This site poses a problem of mixed chemistry. It is a mostly helical surface where nonpolar side chains lie among lysines, arginines and glutamines, so a binder must cover the greasy patches while accommodating their polar neighbors. The target is an HTH arsR-type domain-containing protein from Heyndrickxia sporothermodurans, or possibly one domain of it.

Target sequence: MQMNKIVEFHKALGDLTRVRIIALLQQGPLHGQAIAGKLGLKPPTITHHMAKLREVGLIRERRDKNTIYFSLNEKILEGSAMAILSVGGIVKSSMKTK

The binder is a 93-residue minibinder that lays two helices against the site.

Starting sequence: SDDDAESIRRYLARLRRLATYNAFVQDFIRSIKAFLAEEEEEEEEDEEERRRRRRRRREVEELLRILEEHAKAFEKNLRELISEAEELLEAAQ

Folding the sequences together gives this model.
């Protein structure tokens, strides 16, 4: 059921640090050290949060030599909205007995 | 400066779009809750059918609870960032 995916997606958005990362990336791609510097966080903390965002498809990675740049997957919000509409119909249908 | 203010306005507009999306999510939650509140068991259902319906209902309710918890957290986080951006915009104008 796609509702589990929607729930996991929103779990990723429920953390202030991850929302701040998303907000920074709305202004353009950044590498991990830049994100860490802007948020005053240590690299392992950034690595943890980026892993969570990657798992739900909110970010993309691009390697340029020895540097990894992160960017938002902006199409994911449109996809999530369409998934929510679809799931609503499925849930209502599945709860009907006849 | 004018460049700074325009950059902050674009950032703020993007945050507000996320808030609009999150409001849509919360409307979705309310719609399903309303549907579940109006749903009734059929007197003619056999016991296995009633058990499956109750199980499905519990599953949906738990997922809605989790989704609502995180949507409310996201809303709070967005309000904080929007407030910060509005203060920055005032300082730049």
């Amino acid at each position: 059921m796609q509702m589990n995916k929607i729930v996991e997606f929103h779990k990723a958005l429920g953390d202030l640090t991850r929302v701040r990362i998303i907000a920074l990336l709305q202004q353009g791609p950044l590498h991990g050290q830049a994100i860490a510097g802007k948020l005053g966080l240590k690299p392992p903390t950034i690595t943890h949060h980026m892993a969570k965002l990657r798992e739900v498809g909110l970010i993309r990675e691009r390697r340029d030599k020895n540097t990894i740049y992160f960017s938002l997957n902006e199409k994911i919000l449109e996809g999530s909205a369409m998934a929510i509409l679809s799931v609503g119909g499925i849930v209502k249908s599945s709860m009907k007995t006849k | 400066s004018d460049d700074d203010a325009e950059s902050i306005r674009r950032y703020l507009a993007r945050l507000r779009r996320l808030a609009t999306y999150n409001a849509f999510v919360q409307d979705f939650i309310r719609s399903i809750k309303a549907f579940l509140a109006e749903e009734e068991e059929e007197e003619e259902e056999d016991e296995e059918e009633r058990r499956r319906r109750r199980r499905r209902r519990r599953e949906v309710e738990e997922l809605l609870r989790i989704l609502e918890e995180h949507a409310k957290a996201f809303e709070k986080n967005l309000r904080e960032l929007i407030s910060e951006a509005e203060e920055l915009l005032e300082a730049a104008q």

All structures and binding outcomes here are predictions, with no affinity measurements behind them. Each variant is made from, and compared with, the current lead, which is initially the starting design. Mutations always refer to the binder.

Problem: In which direction does p.Arg53Tyr with p.Leu78Lys push predicted binding?

Solution: Sharply downward. In the binder's second helix, Arg53 donates a hydrogen bond to the backbone of target Met95, and Leu78 grazes target Val19. The variant has no reliable docked structure. Losing the hydrogen bond or putting a charge near valine could be responsible, but the two cannot be separated.

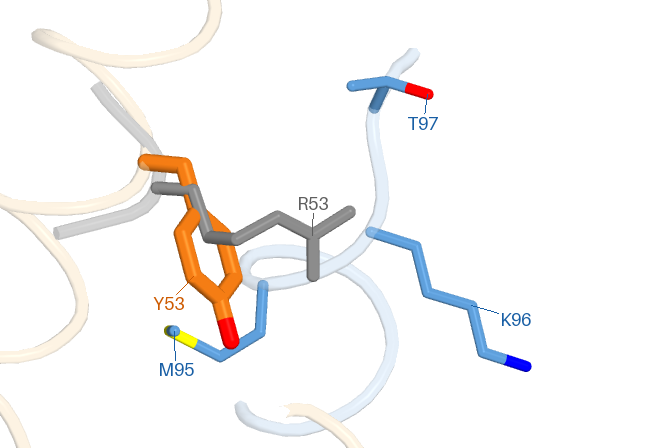
The p.Arg53Tyr site with target Met95, Lys96 and Thr97, showing the old side chain in gray, the new one in orange and target residues in blue. Dashes in these pictures mark polar contacts in a single prediction; the text follows the consensus of the predictions, so the two can differ.

Problem: Would p.Leu18His likely compromise the binder's hold on the target?

Solution: Yes, the predicted hold weakens. Leu18, in the first helix, rests against target Gln26. With histidine the binder cannot be placed confidently, perhaps because a flat, polar ring is a poor substitute for leucine's nonpolar branches.

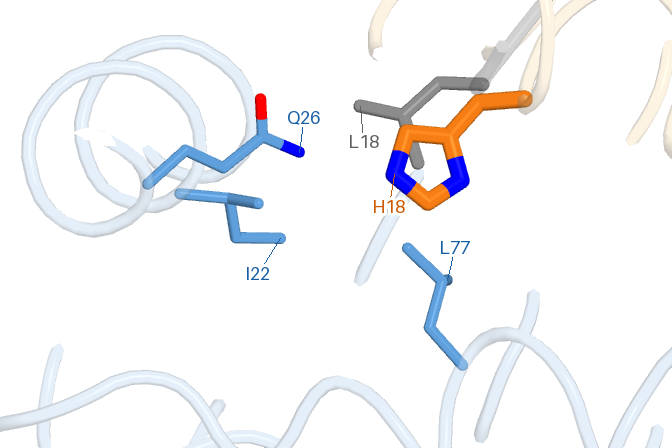
Close-up of p.Leu18His with target Ile22, Gln26 and Leu77.

Problem: By your best estimate, does p.Phe35Leu with p.Ala73Ser strengthen, weaken or preserve binding?

Solution: It weakens predicted binding. Phe35, in the first helix, lies on target Lys92 and Met95, while Ala73, in the second, sits against target Gly14. The variant's placement is uncertain. Leucine offers less surface and serine adds a hydroxyl at a close contact, so either might contribute.

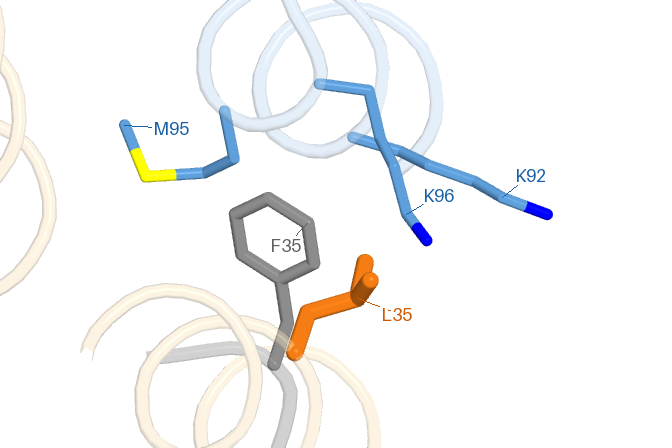
Close-up of p.Phe35Leu with target Lys92, Met95 and Lys96.

Problem: True or false: p.Ser7Asn strengthens predicted binding.

Solution: False; it is essentially unchanged. Neither serine nor asparagine at this first-helix position touches the target consistently. Binder Leu63 picks up a contact with target Asn4, to no evident benefit. The starting design remains the current lead.

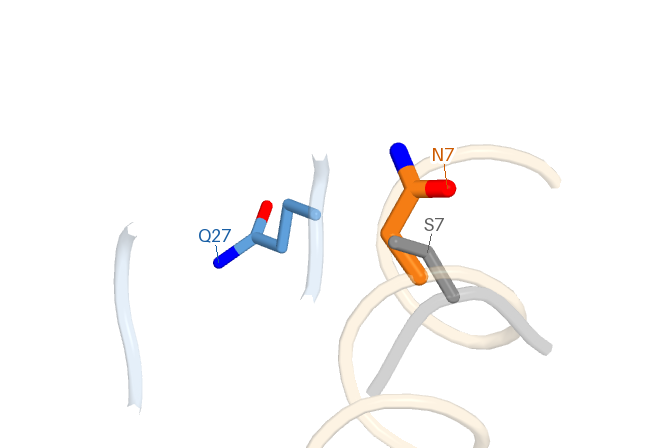
Close-up of p.Ser7Asn with target Gln27.

Problem: Which way does p.Phe74Gln move predicted binding?

Solution: Steeply downward. Phe74, in the second helix, covers target Leu13 and Val19, and the glutamine variant yields no trustworthy complex. A polar amide is presumably ill suited to a hydrophobic patch that the ring had shielded from water.

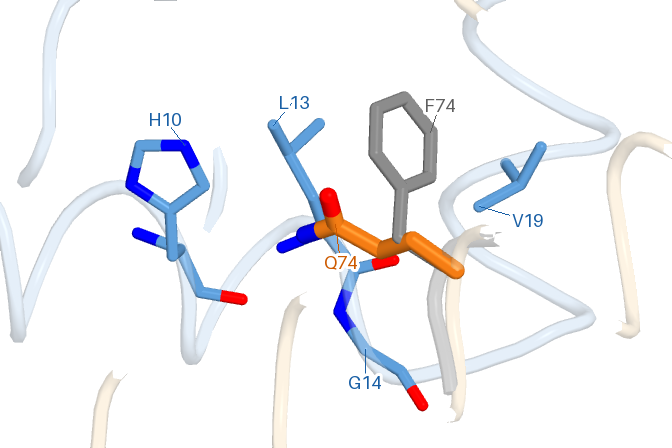
Close-up of p.Phe74Gln, laid onto the earlier design's pose, with target His10, Leu13, Gly14 and Val19.

Problem: Is p.Phe24Val with p.Phe35Asp likely to compromise the binder's grip?

Solution: Yes, a looser grip is predicted. Phe24, in the first helix, nestles against target Ala81, Ile84 and Leu85, while Phe35 covers target Lys92 and Met95. With both rings gone, docking is uncertain. Aspartate could in principle pair with the lysine, but any such gain seems insufficient, and neither mutation can be blamed alone.

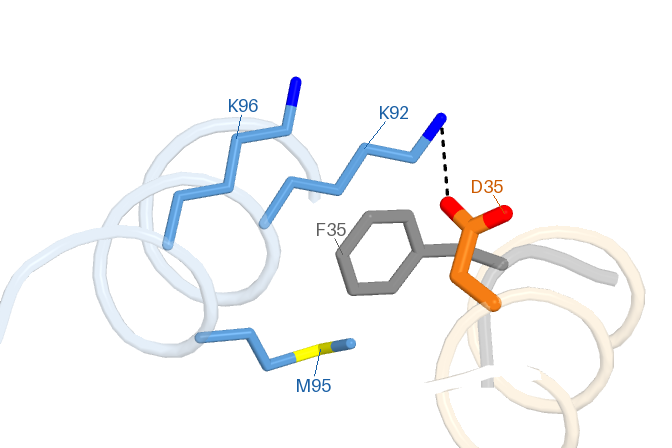
Close-up of p.Phe35Asp with target Lys92, Met95 and Lys96.

Problem: Would you estimate that p.Ser7Ala strengthens, weakens or preserves binding?

Solution: It preserves binding, by this prediction. Alanine, like serine, makes no lasting contact with the target. Together with the asparagine result, this suggests that binder position 7 lies outside the working interface. The current lead keeps its serine.

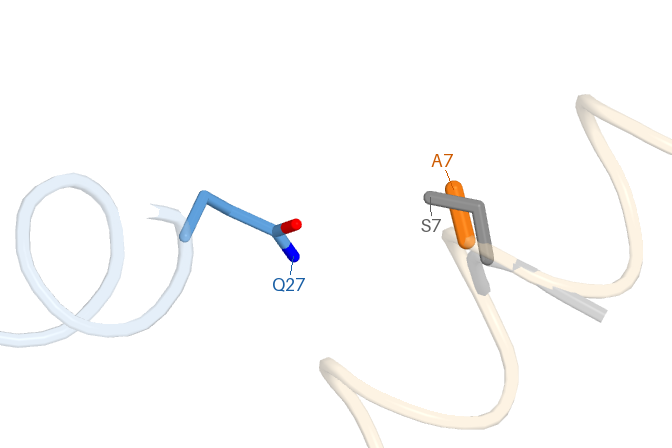
Close-up of p.Ser7Ala with target Gln27.

Problem: True or false: p.Phe35Ile improves predicted binding.

Solution: False; it gets weaker. Here the ring over target Lys92 and Met95 is replaced with no accompanying mutation, and no dependable binding geometry emerges. Isoleucine is also hydrophobic, so the position probably needs phenylalanine's breadth or flat shape as well.

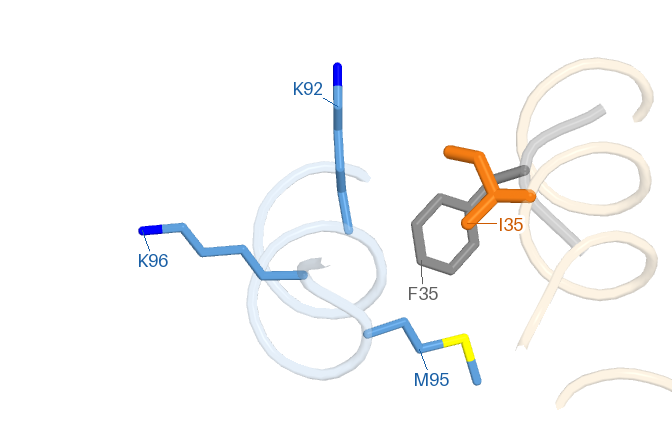
Close-up of p.Phe35Ile with target Lys92, Met95 and Lys96.

Problem: In which direction does p.Glu42Thr with p.Phe74Trp push predicted binding?

Solution: Downward. Glu42, in the binder's loop, touches target Lys98, and Phe74 covers target Leu13 and Val19. The variant cannot be docked with confidence. Tryptophan may be too bulky for that patch, though removing an acid beside the lysine could also matter.

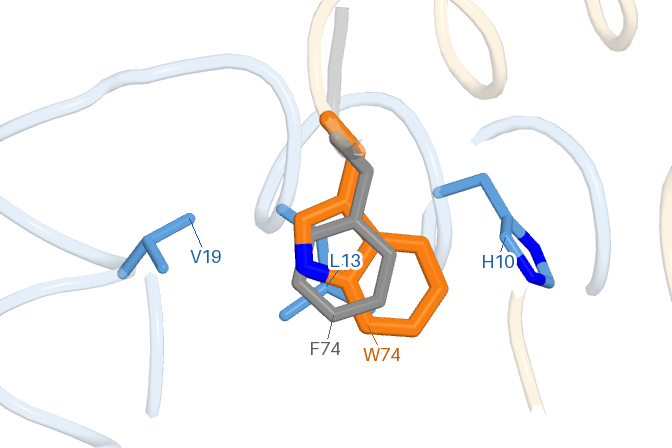
Close-up of p.Phe74Trp with target His10, Leu13 and Val19.

Problem: Would p.Glu80Arg likely compromise the hold on the target?

Solution: Unlikely; the hold is predicted to tighten. Glu80, in the second helix, forms a salt bridge with target Arg20, whereas arginine gives up that bridge and only brushes target Leu16. These contacts do not explain the gain. The variant becomes the current lead.

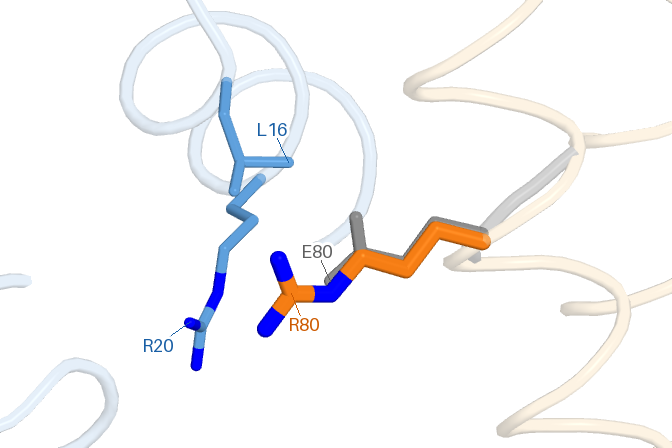
Close-up of p.Glu80Arg with target Leu16 and Arg20.

Problem: What is your best estimate for p.Phe24Asp: stronger, weaker or unchanged binding?

Solution: Much weaker, as modelled. The ring's partners, target Ala81, Ile84 and Leu85, are all nonpolar, and the aspartate variant finds no convincing placement. It probably loses packing and also faces the cost of stripping water from an unpaired charge.

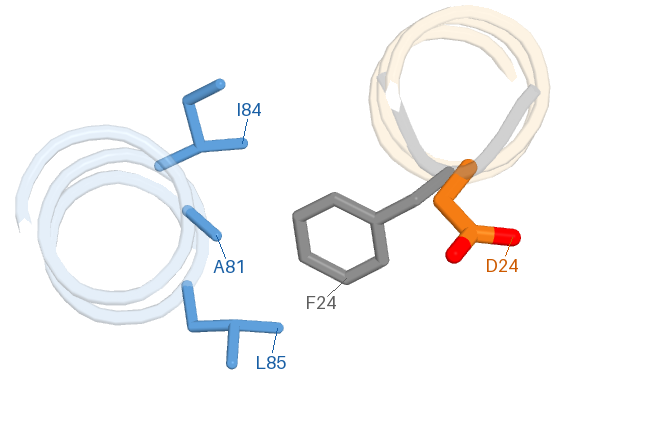
Close-up of p.Phe24Asp with target Ala81, Ile84 and Leu85.

Problem: True or false: p.Glu45Asn strengthens predicted binding.

Solution: False; it stays about the same. This loop residue touches target Thr97 in the starting design, but has no steady partner in the current lead, and neither does asparagine. A new contact between binder Leu67 and target Val7 makes little difference, and the mutation is not kept.

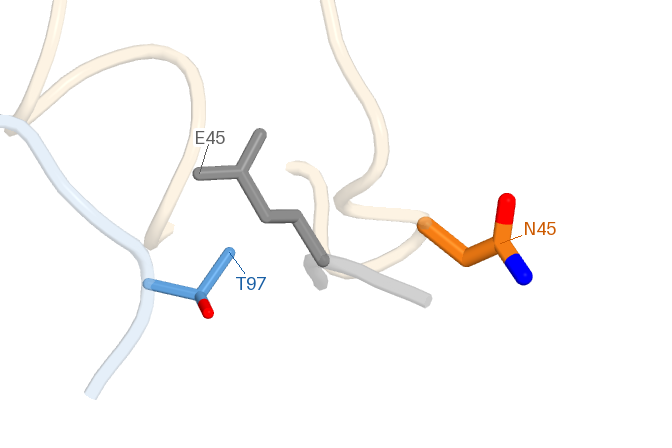
Close-up of p.Glu45Asn with target Thr97.

Problem: Which way does p.Phe24Met shift predicted binding?

Solution: Far downward. Where phenylalanine engages target Ala81, Ile84 and Leu85, methionine merely skims Ala81. Binder Tyr11 also loses target Gln27, and binder Asn77 loses target Val19. Since a nonpolar replacement fares badly too, the rigid ring probably both fills this patch and helps seat the whole binder.

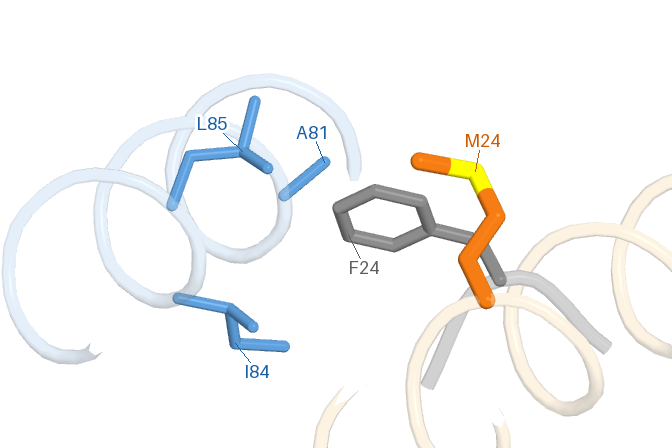
Close-up of p.Phe24Met with target Ala81, Ile84 and Leu85.

Problem: Is p.Phe35Met likely to loosen the binder's hold?

Solution: Yes, a large loss is predicted. Phenylalanine spans target Lys92 and Met95, while methionine leaves the binder's position unresolved. A flexible chain apparently cannot replace the flat ring, in keeping with the leucine, aspartate and isoleucine variants.

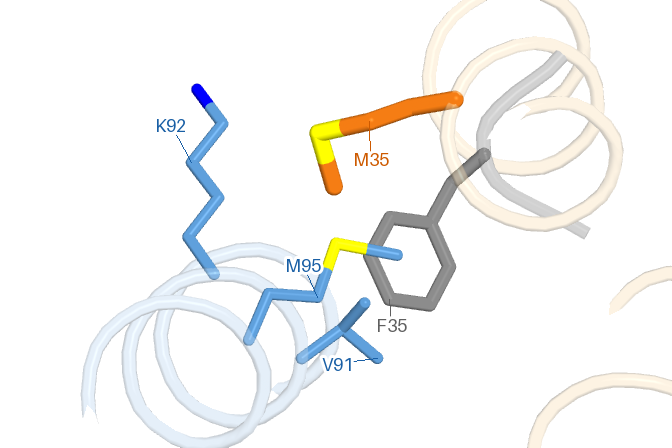
Close-up of p.Phe35Met with target Val91, Lys92 and Met95.

Problem: By your best estimate, does p.Leu63Gln strengthen, weaken or preserve binding?

Solution: It strengthens predicted binding. Leu63, in the second helix, contacts target Met3 and Val7. Glutamine keeps only Met3, but binder Leu67, one turn along, gains target Ile6 and Val7. The helix may settle more closely, although the Val7 contact brought no gain in the p.Glu45Asn variant. This variant, which retains p.Glu80Arg, becomes the current lead.

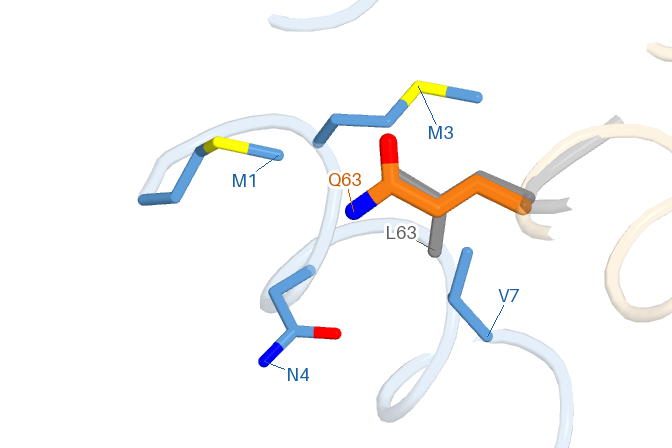
Close-up of p.Leu63Gln with target Met1, Met3, Asn4 and Val7.

Problem: True or false: p.Arg57Ala with p.Asn77His strengthens predicted binding.

Solution: True, and by a wide margin. Both sites are in the second helix. In the current lead, Asn77 contacts only target Leu16. Histidine hydrogen-bonds to the backbone of target Gly14 and Leu16 and fits against Asp15, Leu16 and Val19. Meanwhile, Ala57 keeps just a trace of arginine's contact with target Met95, and binder Leu64 loses target Met3. Histidine's combination of a ring and polar nitrogens is a plausible source of the gain, but neither mutation is tested alone. Both are carried into the new current lead.

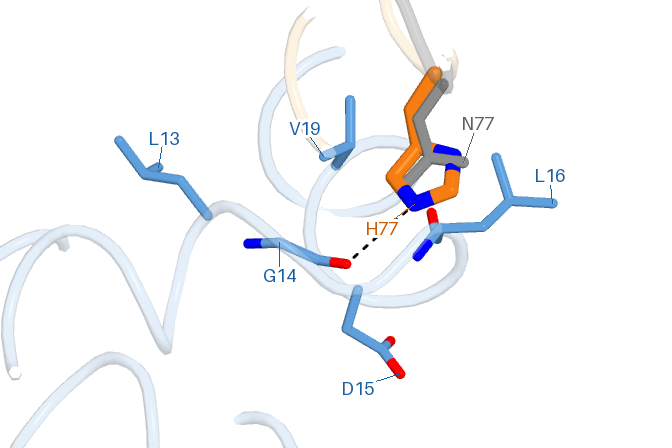
Close-up of p.Asn77His with target Leu13, Gly14, Asp15, Leu16 and Val19.

Problem: In which direction does p.Arg56Lys with p.Leu78Asp push predicted binding?

Solution: Downward. Arg56, in the second helix, leans on target Met95, whereas lysine only grazes Ser94 and Met95. Asp78, like leucine, scarcely reaches target Val19. Binder Arg52 gains a hydrogen bond to the backbone of target Ser94, but binder Ile32 loses target Lys92, and binder Gln63 and Leu67 lose target Val7. The interface seems to loosen, through either mutation or both, and the current lead stands.

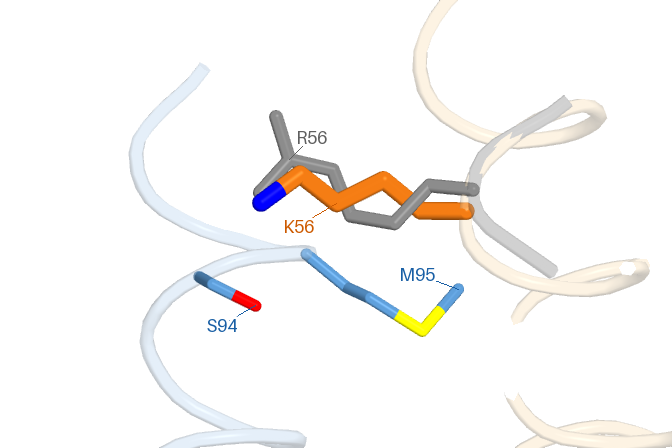
Close-up of p.Arg56Lys with target Ser94 and Met95.

The best design overall carries p.Arg57Ala, p.Leu63Gln, p.Asn77His and p.Glu80Arg. Its interface is modelled with confidence, and its predicted binding is far better than that of the starting design.

Final sequence: SDDDAESIRRYLARLRRLATYNAFVQDFIRSIKAFLAEEEEEEEEDEEERRRRRRRAREVEEQLRILEEHAKAFEKHLRRLISEAEELLEAAQ

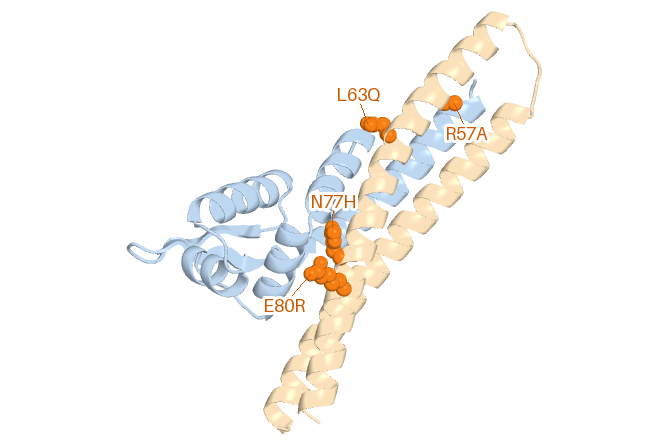
The whole final complex, with the target in pale blue, the binder in pale orange and side chains that differ from the start as orange spheres.

For this target, the predictions favor three phenylalanines on the binder: Phe24 against target Ala81, Ile84 and Leu85; Phe35 across target Lys92, Met95 and Lys96; and Phe74 over target Leu13 and Val19. They also prefer leucine to histidine at binder position 18.

Along the second helix, they favor His77, which reaches the target backbone at Gly14 and Leu16, in combination with Ala57. They also favor Gln63 beside target Met3 and Val7, with binder Leu67 packing nearby. Arg80 is preferred to glutamate for unclear reasons, despite lying near the like charge of target Arg20, which still forms a salt bridge with binder Glu84. Binder Tyr21 packs and hydrogen-bonds against target His10 and Ser80, though its importance is untested. Binder positions 7 and 45 seem indifferent to the mutations tried.

Above all, the predictions argue against replacing the three phenylalanines, since even nonpolar substitutes fare badly at positions 24 and 35. More tentatively, because the evidence comes from paired mutations, they discourage tryptophan at position 74, a charge at position 78, and giving up binder Arg53 or Arg56 beside target Met95.